# Nanobody variants against a MarR family regulator

The surface covered by the nanobody was mostly helical and fell into two patches. One, near the target's C-terminus, presented hydrophobic side chains bordered by polar and charged groups. The other, earlier in the chain, mixed aromatic and aliphatic side chains. The target was a MarR family winged helix-turn-helix transcriptional regulator from Bacillota, and the binder was a 114-residue nanobody (VHH).

Target sequence: MEYNNNFLHWFKQIGEMIEKNGNSKLKDFGLTLSQCHILVYLRHKEEFQASYKEIETISKVAQSSAASMISRLEARGFVKTFTAKTDKRIKLLELTELGKSCVEATAKYIDELENELFEKLTEEEKQTLFVLLIKITN

Starting binder: QVQLQESGGGLVQAGGSLRLSCAASGSVPSSDPMGWYRQAPGKQREFVAISNNKYHAYAGSVKGRFTISRDNAKNTVYLQMNSLEPEDTAVYYCNVYSFGDQYWGQGTQVTVSA

Here is the predicted structure of the unmutated complex.
């Protein structure tokens, strides 16, 4: 009981709930929330490209896990992979046109996920929570 | 990696105004927060203002005097500072929280003389 009232436990539970509900909303797109996050990241990159290292960093996962996620995205045609022209040791990925369309098509479901998460909060409570979360992640 | 370039700092008399700008080197999603912190000599860095496409917040000490705004097409955040007081004297830092990481500018000095 006391363990379940610890803020660390609450943040873990909220993170797991977000991931579960996000994966459910994205199921018909053949995506997990983590994979969608990668595609959204690429959508905002110059030339829609990033290195495998960047994906490891933003996903907070081991190199092998990042490579596995990229491989699955490539198999579905959402990204293409290649080596950098300047250094063939550097592995890159680029968002495809299908991947761009997928990001656009899934955006409303991501908005719904957030709206559902905060449905029970007032606008003032959401503003306060926003500030508090920024403080503790800074 | 996001690089941030701040401008608009300077010396101003109490009661005056300044507008700070901060441009990001690449596209920043509209949902990712951009904002401002400040650090006065001998003090800890403190929150000033932050904004994304849905939420914004201000430190109590600047509410009503400072306004944050954002131009997503230019990846730029602004801080309009009105009714400046000597206590607002600090180095003002731009901040972006993007994809789980924080990025900081080099800072711009704001000095408010009595």
């Amino acid at each position: 009981m006391e363990y379940n009232n610890n803020f660390l436990h609450w943040f873990k539970q909220i993170g797991e709930m977000i991931e579960k509900n996000g994966n459910s909303k994205l199921k018909d797109f053949g995506l997990t929330l983590s994979q969608c996050h990668i595609l959204v990241y690429l959508r905002h990159k110059e030339e829609f490209q990033a290195s495998y290292k960047e994906i490891e960093t933003i996903s907070k996962v081991a190199q092998s896990s990042a490579a596995s996620m990229i491989s699955r995205l490539e198999a579905r045609g959402f990204v293409k992979t290649f080596t950098a022209k300047t250094d063939k040791r550097i592995k890159l990925l680029e968002l495809t046109e299908l991947g761009k369309s997928c990001v656009e098509a899934t955006a409303k479901y991501i908005d719904e996920l957030e709206n559902e998460l905060f449905e029970k909060l007032t606008e003032e409570e959401k503003q306060t929570l926003f500030v508090l979360l920024i403080k503790i992640t800074n | 990696q996001v690089q941030l370039q701040e401008s608009g700092g300077g010396l101003v008399q109490a009661g005056g105004s300044l507008r700070l700008s901060c441009a990001a080197s690449g596209s920043v999603p509209s949902s990712d927060p951009m904002g401002w912190y400040r650090q006065a000599p001998g003090k800890q860095r403190e929150f000033v203002a932050i904004s994304n496409n849905k939420y914004h917040a201000y430190a109590g000490s600047v509410k009503g005097r400072f306004t944050i705004s954002r131009d997503n097409a230019k990846n730029t955040v602004y801080l309009q500072m009105n009714s400046l007081e000597p206590e607002d004297t600090a180095v003002y830092y731009c901040n972006v929280y993007s994809f789980g990481d924080q990025y900081w500018g080099q800072g711009t000095q704001v000095t408010v003389s009595a």

All structures and binding effects described here were computed, and would need to be confirmed by experiment. Residues are numbered sequentially along each chain, not by an antibody convention.

At the start, all three binding loops (CDRs) reached the target. The binder's Pro33 in CDR1 and Ile50, Asn52, Tyr55 and Ala57 in CDR2 covered the C-terminal patch around the target's Phe130. On the other patch, Ser27 and Pro29 of CDR1 rested against the target's His44, while Phe99 of CDR3 lay among its His37, Val40, Tyr41 and Ile58. Each design was compared with the baseline, meaning the best design up to that point, initially the starting binder.

## Design 1: Tyr55Lys

The Tyr55Lys edit in CDR2 amounted to a large predicted loss for binding. The tyrosine had lain against the target's Lys126, Gln127 and Phe130 and formed a hydrogen bond with its Glu114. The variant could not be placed reliably on the target, so its contacts were unknown. Losing a broad ring and bringing a positive charge near Lys126 may both have contributed.

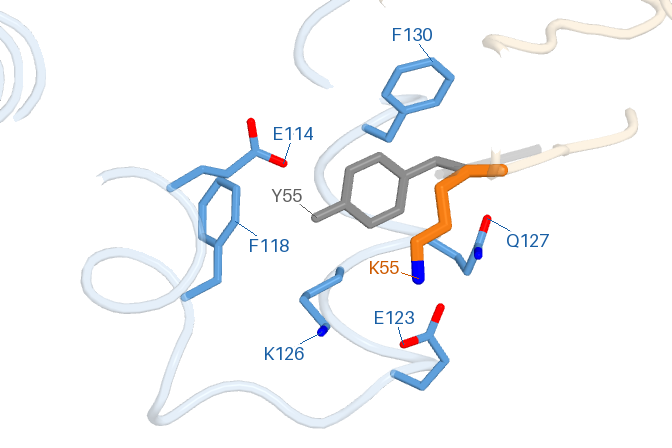
Tyr55Lys laid onto the earlier design's pose, with the old side chain gray, the new one orange, and target residues including Glu114, Lys126 and Phe130 blue. Throughout, dashed lines are the polar contacts of just the one model drawn; the description keeps to bonds found in a majority of the models.

## Design 2: Asn52Trp

When Asn52Trp was made in CDR2, the baseline was predicted to remain by far the better binder. Asn52 had rested against the target's Phe130, and no dependable arrangement emerged for the tryptophan variant. Aromatic rings often pair well, but the bulky indole perhaps lacked room where several binder residues already surrounded Phe130.

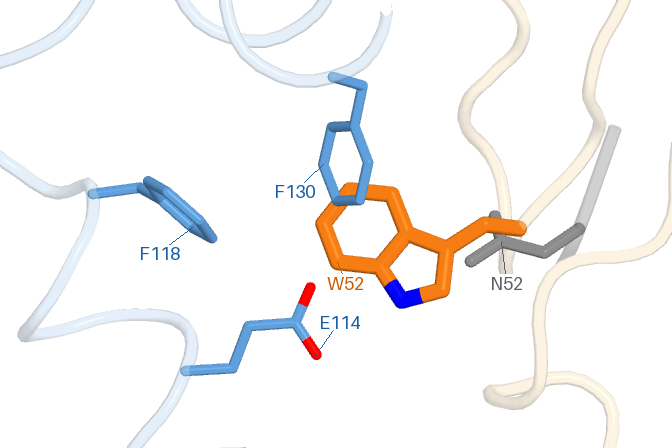
Asn52Trp with the target's Glu114, Phe118 and Phe130.

## Design 3: Val28Leu

With Val28Leu in CDR1, the binder outperformed the baseline in predicted binding. Valine had only grazed the target's His44, and leucine did the same, so the contacts did not explain the gain. The longer side chain may have helped settle the loop that presented Ser27 and Pro29 to the target. The edit was carried forward.

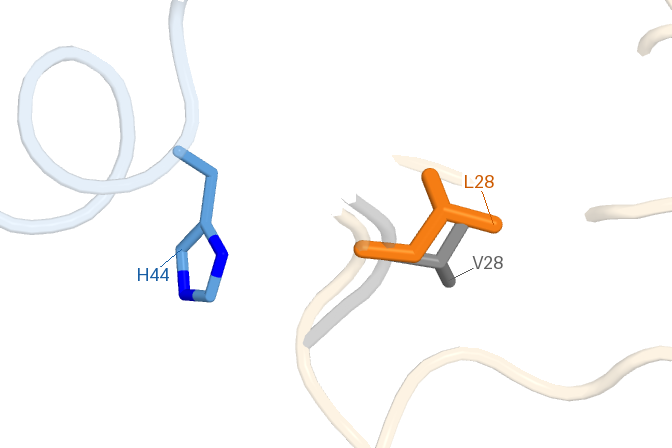
Val28Leu with the target's His44.

## Design 4: Tyr55His

On the new baseline, Tyr55His was a large loss for modelled binding. Here the binder's Tyr55 still lay against the target's Lys126, Gln127 and Phe130, although it showed no hydrogen bond to Glu114. The histidine variant's position on the target was uncertain. Its smaller, more polar ring was presumably a poor substitute on this stretch of helix.

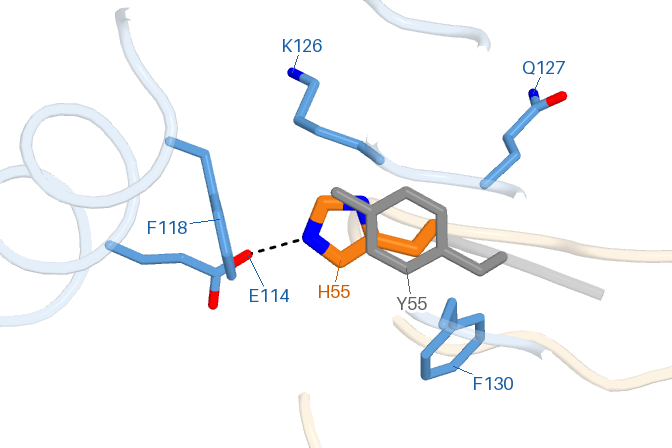
Tyr55His with target residues including Lys126, Gln127 and Phe130.

## Design 5: Pro29Asn

Making Pro29Asn in CDR1 left the baseline as much the stronger predicted binder. Proline had sat against the target's His44, whereas the variant gave no trustworthy picture of the complex. Proline offers a nonpolar ring and restricts the backbone, and the loss of either property could have accounted for the result.

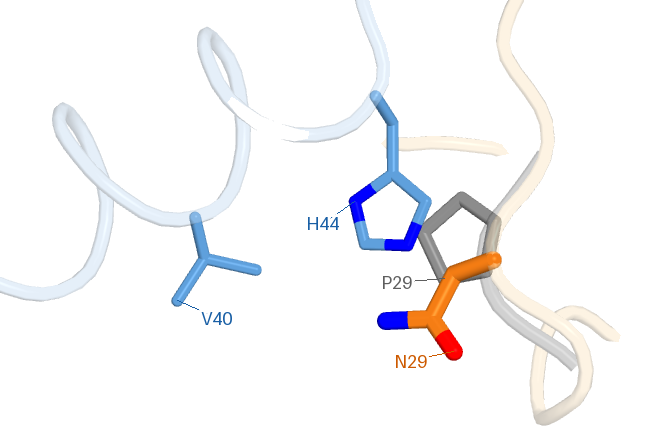
Pro29Asn with the target's Val40 and His44.

## Design 6: Pro29Ser

Carrying Pro29Ser, the binder was predicted to underperform the baseline. The edit again removed the ring that met the target's His44, and the new contacts could not be established. The penalty was milder than with asparagine, but neither polar side chain appeared able to stand in for proline.

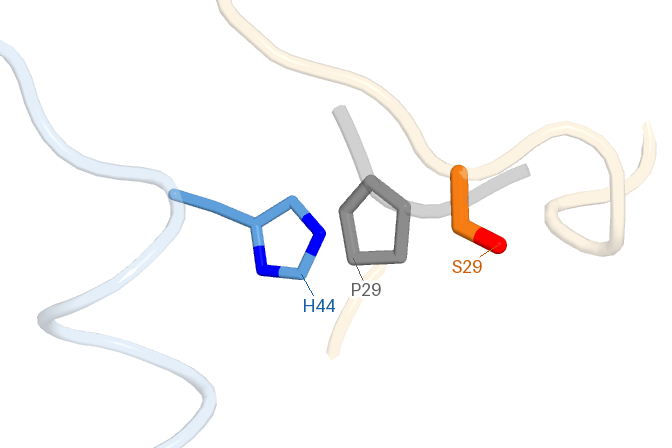
Pro29Ser with the target's His44.

## Design 7: Tyr55Gln

Tyr55Gln counted as a loss for computed binding, though a smaller one than lysine or histidine had caused. The variant had no well-defined placement to compare with tyrosine's fit against the target's Lys126, Gln127 and Phe130. Glutamine can form hydrogen bonds, but its flexible chain probably covered these residues less well than a flat ring.

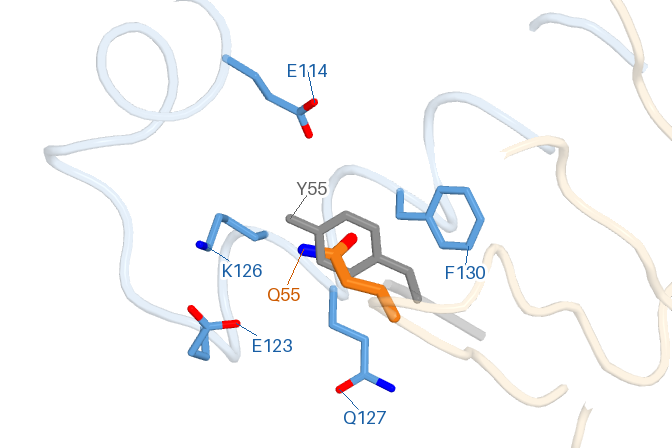
Tyr55Gln with target residues including Glu123, Lys126, Gln127 and Phe130.

## Design 8: Tyr55Phe

After the Tyr55Phe edit, the baseline was still expected to be the far better binder. Phenylalanine kept the ring that had met the target's Lys126, Gln127 and Phe130, yet the variant could not be positioned with any certainty. Only the hydroxyl had been removed, which suggested that it mattered. The contacts did not show why, since Tyr55 had no hydrogen bond to the target in this baseline.

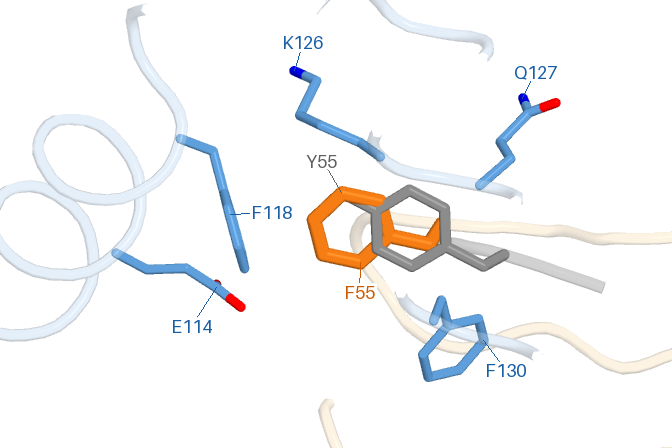
Tyr55Phe with target residues including Glu114, Lys126, Gln127 and Phe130.

## Design 9: Tyr97Arg

With Tyr97Arg in CDR3, the binder was predicted to outperform the baseline by a wide margin. Tyrosine had made no consistent contact with the target. Arginine lay against the target's Ile134 and formed hydrogen bonds with its Thr137 and Asn138. It seemed well suited to the end of this helix, having an aliphatic stem for nonpolar contact and a guanidinium tip that donates hydrogen bonds.

The interface also shifted elsewhere. The binder's framework residue Phe47 met Ile134, and its Tyr55 gained a hydrogen bond to the target's Glu123. Meanwhile, the binder's Lys54 lost its salt bridge to the target's Glu114, and the binder's Gln102 lost its hydrogen bond to Asn138. Arg97 joined Leu28 in the baseline.

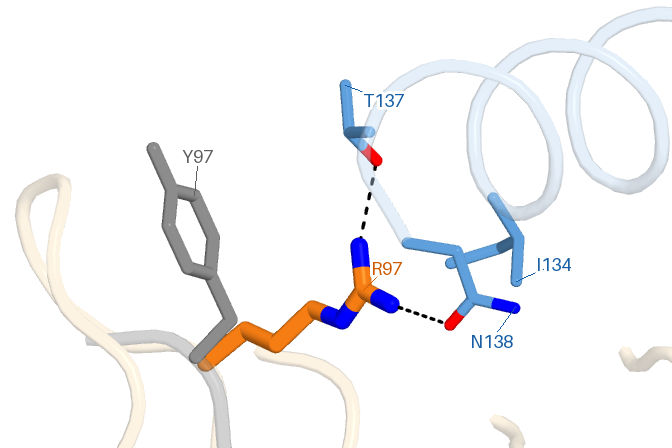
Tyr97Arg with the target's Ile134, Thr137 and Asn138.

## Design 10: Arg97Leu

Arg97Leu came out as a large predicted loss for binding. Leucine touched the target's Ile134 and Asn138 but could not reproduce arginine's hydrogen bonds to Thr137 and Asn138. In the binder's framework, Tyr37 lost its hold on Asn138 and Phe47 left Ile134. Contacts gained elsewhere, including those from the binder's Lys54 and Tyr55 to the target's Glu114, did not compensate. Nonpolar contact alone was apparently insufficient at position 97.

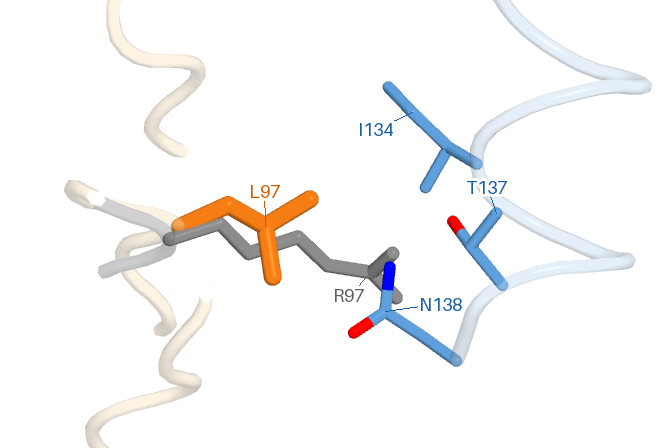
Arg97Leu with the target's Ile134, Thr137 and Asn138.

## Design 11: Pro29Asn

When Pro29Asn was repeated with Arg97 present, the baseline remained far ahead in predicted binding. This time the contacts could be read: asparagine rested against the target's His44, as proline had, but the binder's Tyr55 lost its hydrogen bond to the target's Glu123. Because the local contact survived, proline's value may have lain in shaping the loop.

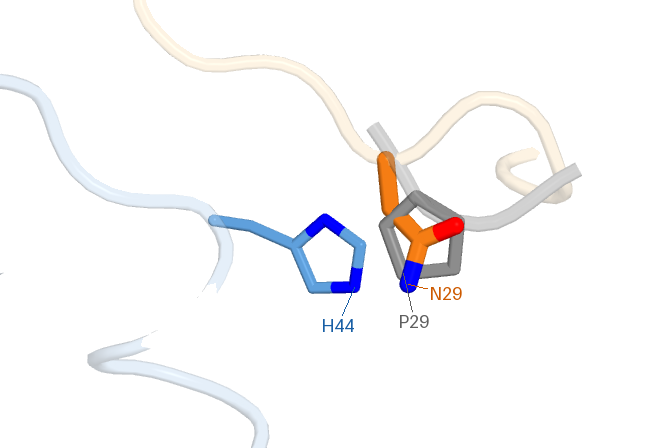
Pro29Asn with the target's His44.

## Design 12: Tyr55Ile

With Tyr55Ile in place, the binder fell far short of the baseline in modelled binding. Isoleucine still met the target's Lys126, Gln127 and Phe130, but had no hydroxyl for its Glu123. The binder's Tyr37 and Phe47 also lost their contacts with the target's Asn138 and Ile134, respectively. The binder's Lys54 regained its salt bridge to Glu114 and its Arg97 bonded to the backbone of Ile134, but these gains seemed unable to offset the losses.

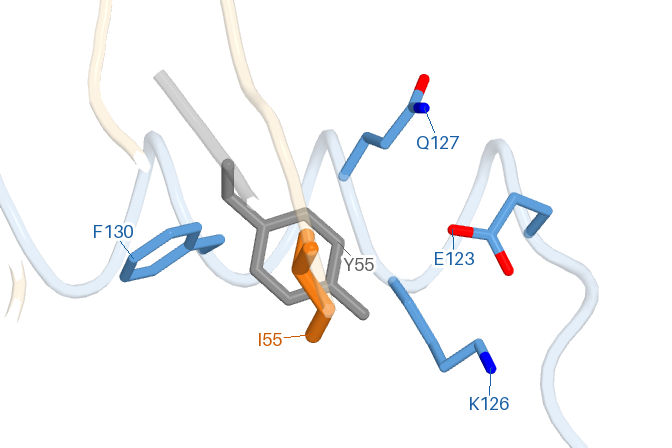
Tyr55Ile with the target's Glu123, Lys126, Gln127 and Phe130.

## Design 13: Tyr55Arg

Tyr55Arg was a loss for predicted binding, though less severe than Tyr55Ile. Arginine replaced the hydrogen bond to the target's Glu123 with a salt bridge and stayed against Lys126 and Phe130, but no longer lay against Gln127. Its positive charge also came close to that of Lys126, which may have offset the salt bridge. Elsewhere, the binder's Pro33 lost contact with the target's Phe130, and its Ala57 with the target's Val131.

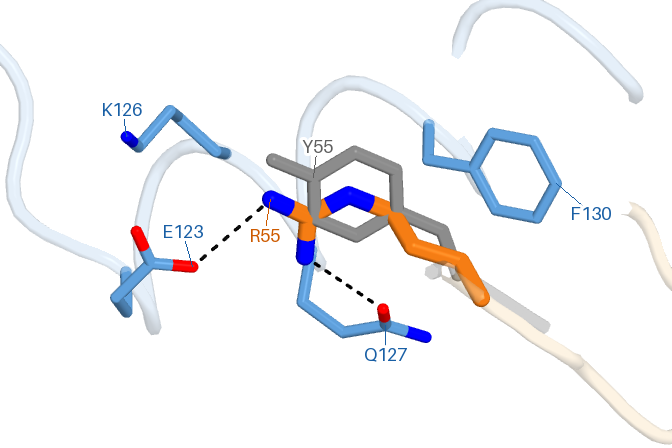
Tyr55Arg with the target's Glu123, Lys126, Gln127 and Phe130.

## Design 14: Asp101Leu

Once Asp101Leu was made in CDR3, the baseline was outperformed as a predicted binder. Asp101 had formed a salt bridge with the target's Lys60 in the starting complex, but in this baseline it only brushed Lys60 and Thr57. Leucine settled against the target's Thr57. The likely benefit was the exchange of a poorly paired charge, which is costly to withdraw from water, for a nonpolar contact. The edit was kept alongside Leu28 and Arg97.

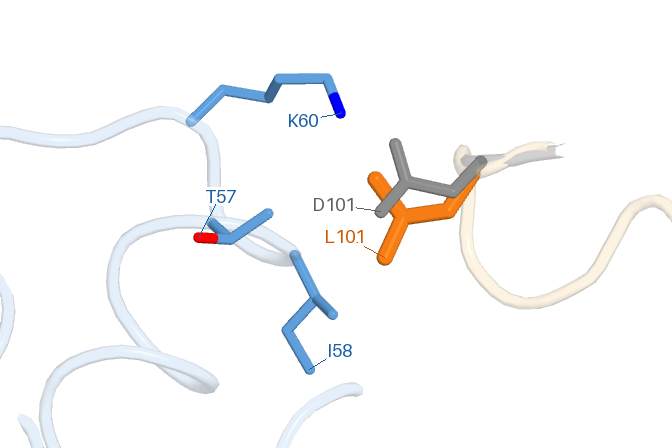
Asp101Leu with the target's Thr57, Ile58 and Lys60.

## Design 15: Tyr55Ile

With Tyr55Ile added to the design carrying Leu101, the binder was predicted to underperform the baseline badly. As before, contact with the target's Lys126, Gln127 and Phe130 persisted while the hydrogen bond to Glu123 disappeared. The binder's Tyr37 again let go of the target's Asn138, and its Ala57 left Val131. New contacts from the binder's Phe47 to Val131 and from its Arg97 to Ile134 did not rescue the design. Touching the same residues appeared to be no substitute for tyrosine's shape and hydroxyl.

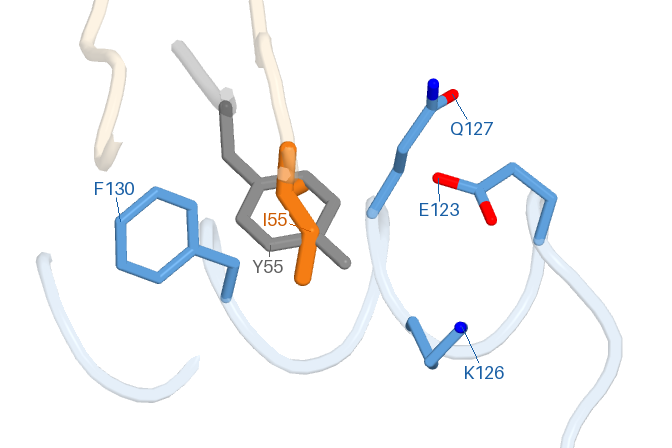
Tyr55Ile with the target's Glu123, Lys126, Gln127 and Phe130.

## Design 16: Ala57Leu

Ala57Leu in CDR2 represented a large loss for computed binding. Alanine had fitted against the target's Phe130 and Val131, whereas leucine met Val131 and Ile134. The binder's Pro33 and Arg97 gained contact with Ile134, but its Phe47 lost that contact and its Ser27 left the target's His44. The larger side chain may have acted as a wedge, shifting the nanobody on both patches.

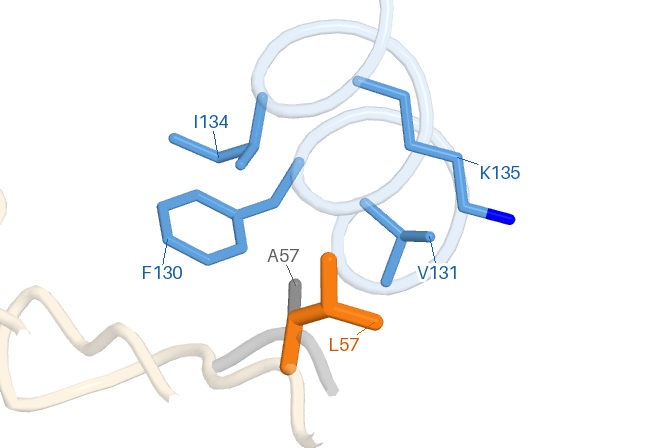
Ala57Leu with the target's Phe130, Val131, Ile134 and Lys135.

## Design 17: Ser30Pro

When Ser30Pro was made in CDR1, the baseline was roughly matched in predicted binding. Neither serine nor proline made a lasting contact with the target, and any stiffening of the loop brought no evident benefit. The edit was not carried forward.

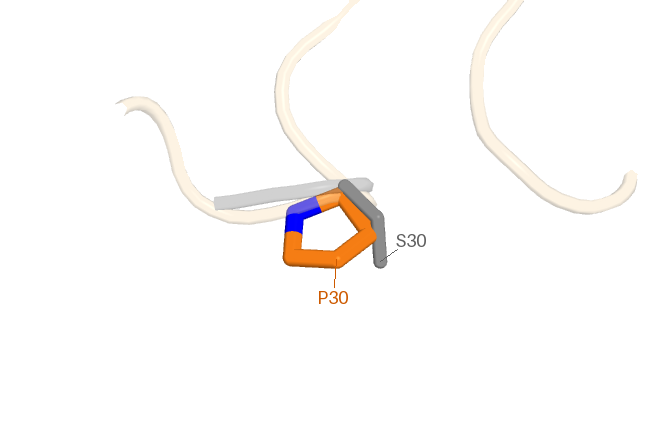
Ser30Pro, with no target residue near enough to be drawn.

## What the target favored

The best design overall was design 14, which combined Val28Leu, Tyr97Arg and Asp101Leu. Its predicted binding was far better than that of the starting binder, and its interface was modelled with confidence.

Final binder: QVQLQESGGGLVQAGGSLRLSCAASGSLPSSDPMGWYRQAPGKQREFVAISNNKYHAYAGSVKGRFTISRDNAKNTVYLQMNSLEPEDTAVYYCNVRSFGLQYWGQGTQVTVSA

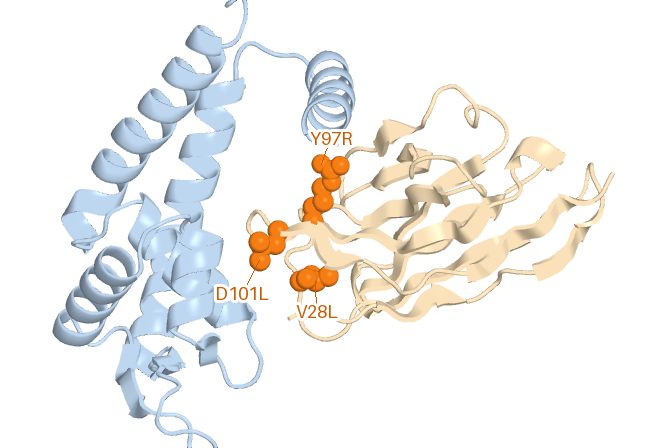
The whole final complex, with the target pale blue, the binder pale orange, and side chains that differ from the start as orange spheres.

On the C-terminal patch, the predictions favored side chains that combined nonpolar contact with hydrogen bonding. The binder's Arg97 reached the target's Thr137 and Asn138 and did far better than tyrosine or leucine. Its Tyr55 spanned the target's Glu123, Lys126, Gln127 and Phe130 and outranked every replacement tried, even phenylalanine. At binder position 57, small alanine was preferred to leucine.

On the other patch, they favored proline at binder position 29, against the target's His44, and leucine over aspartate at 101, against its Thr57. Leucine was also preferred at 28, for no reason visible in the contacts. The binder's Phe99 on this patch, and its Tyr37, Phe47 and Ile50 on the C-terminal one, supplied further contacts, but were never varied.

The predictions therefore argued for keeping a long hydrogen-bond donor at 97 and a nonpolar side chain at 101, and against replacing Tyr55, exchanging Pro29 for a small polar residue, or adding bulk at positions 52 and 57.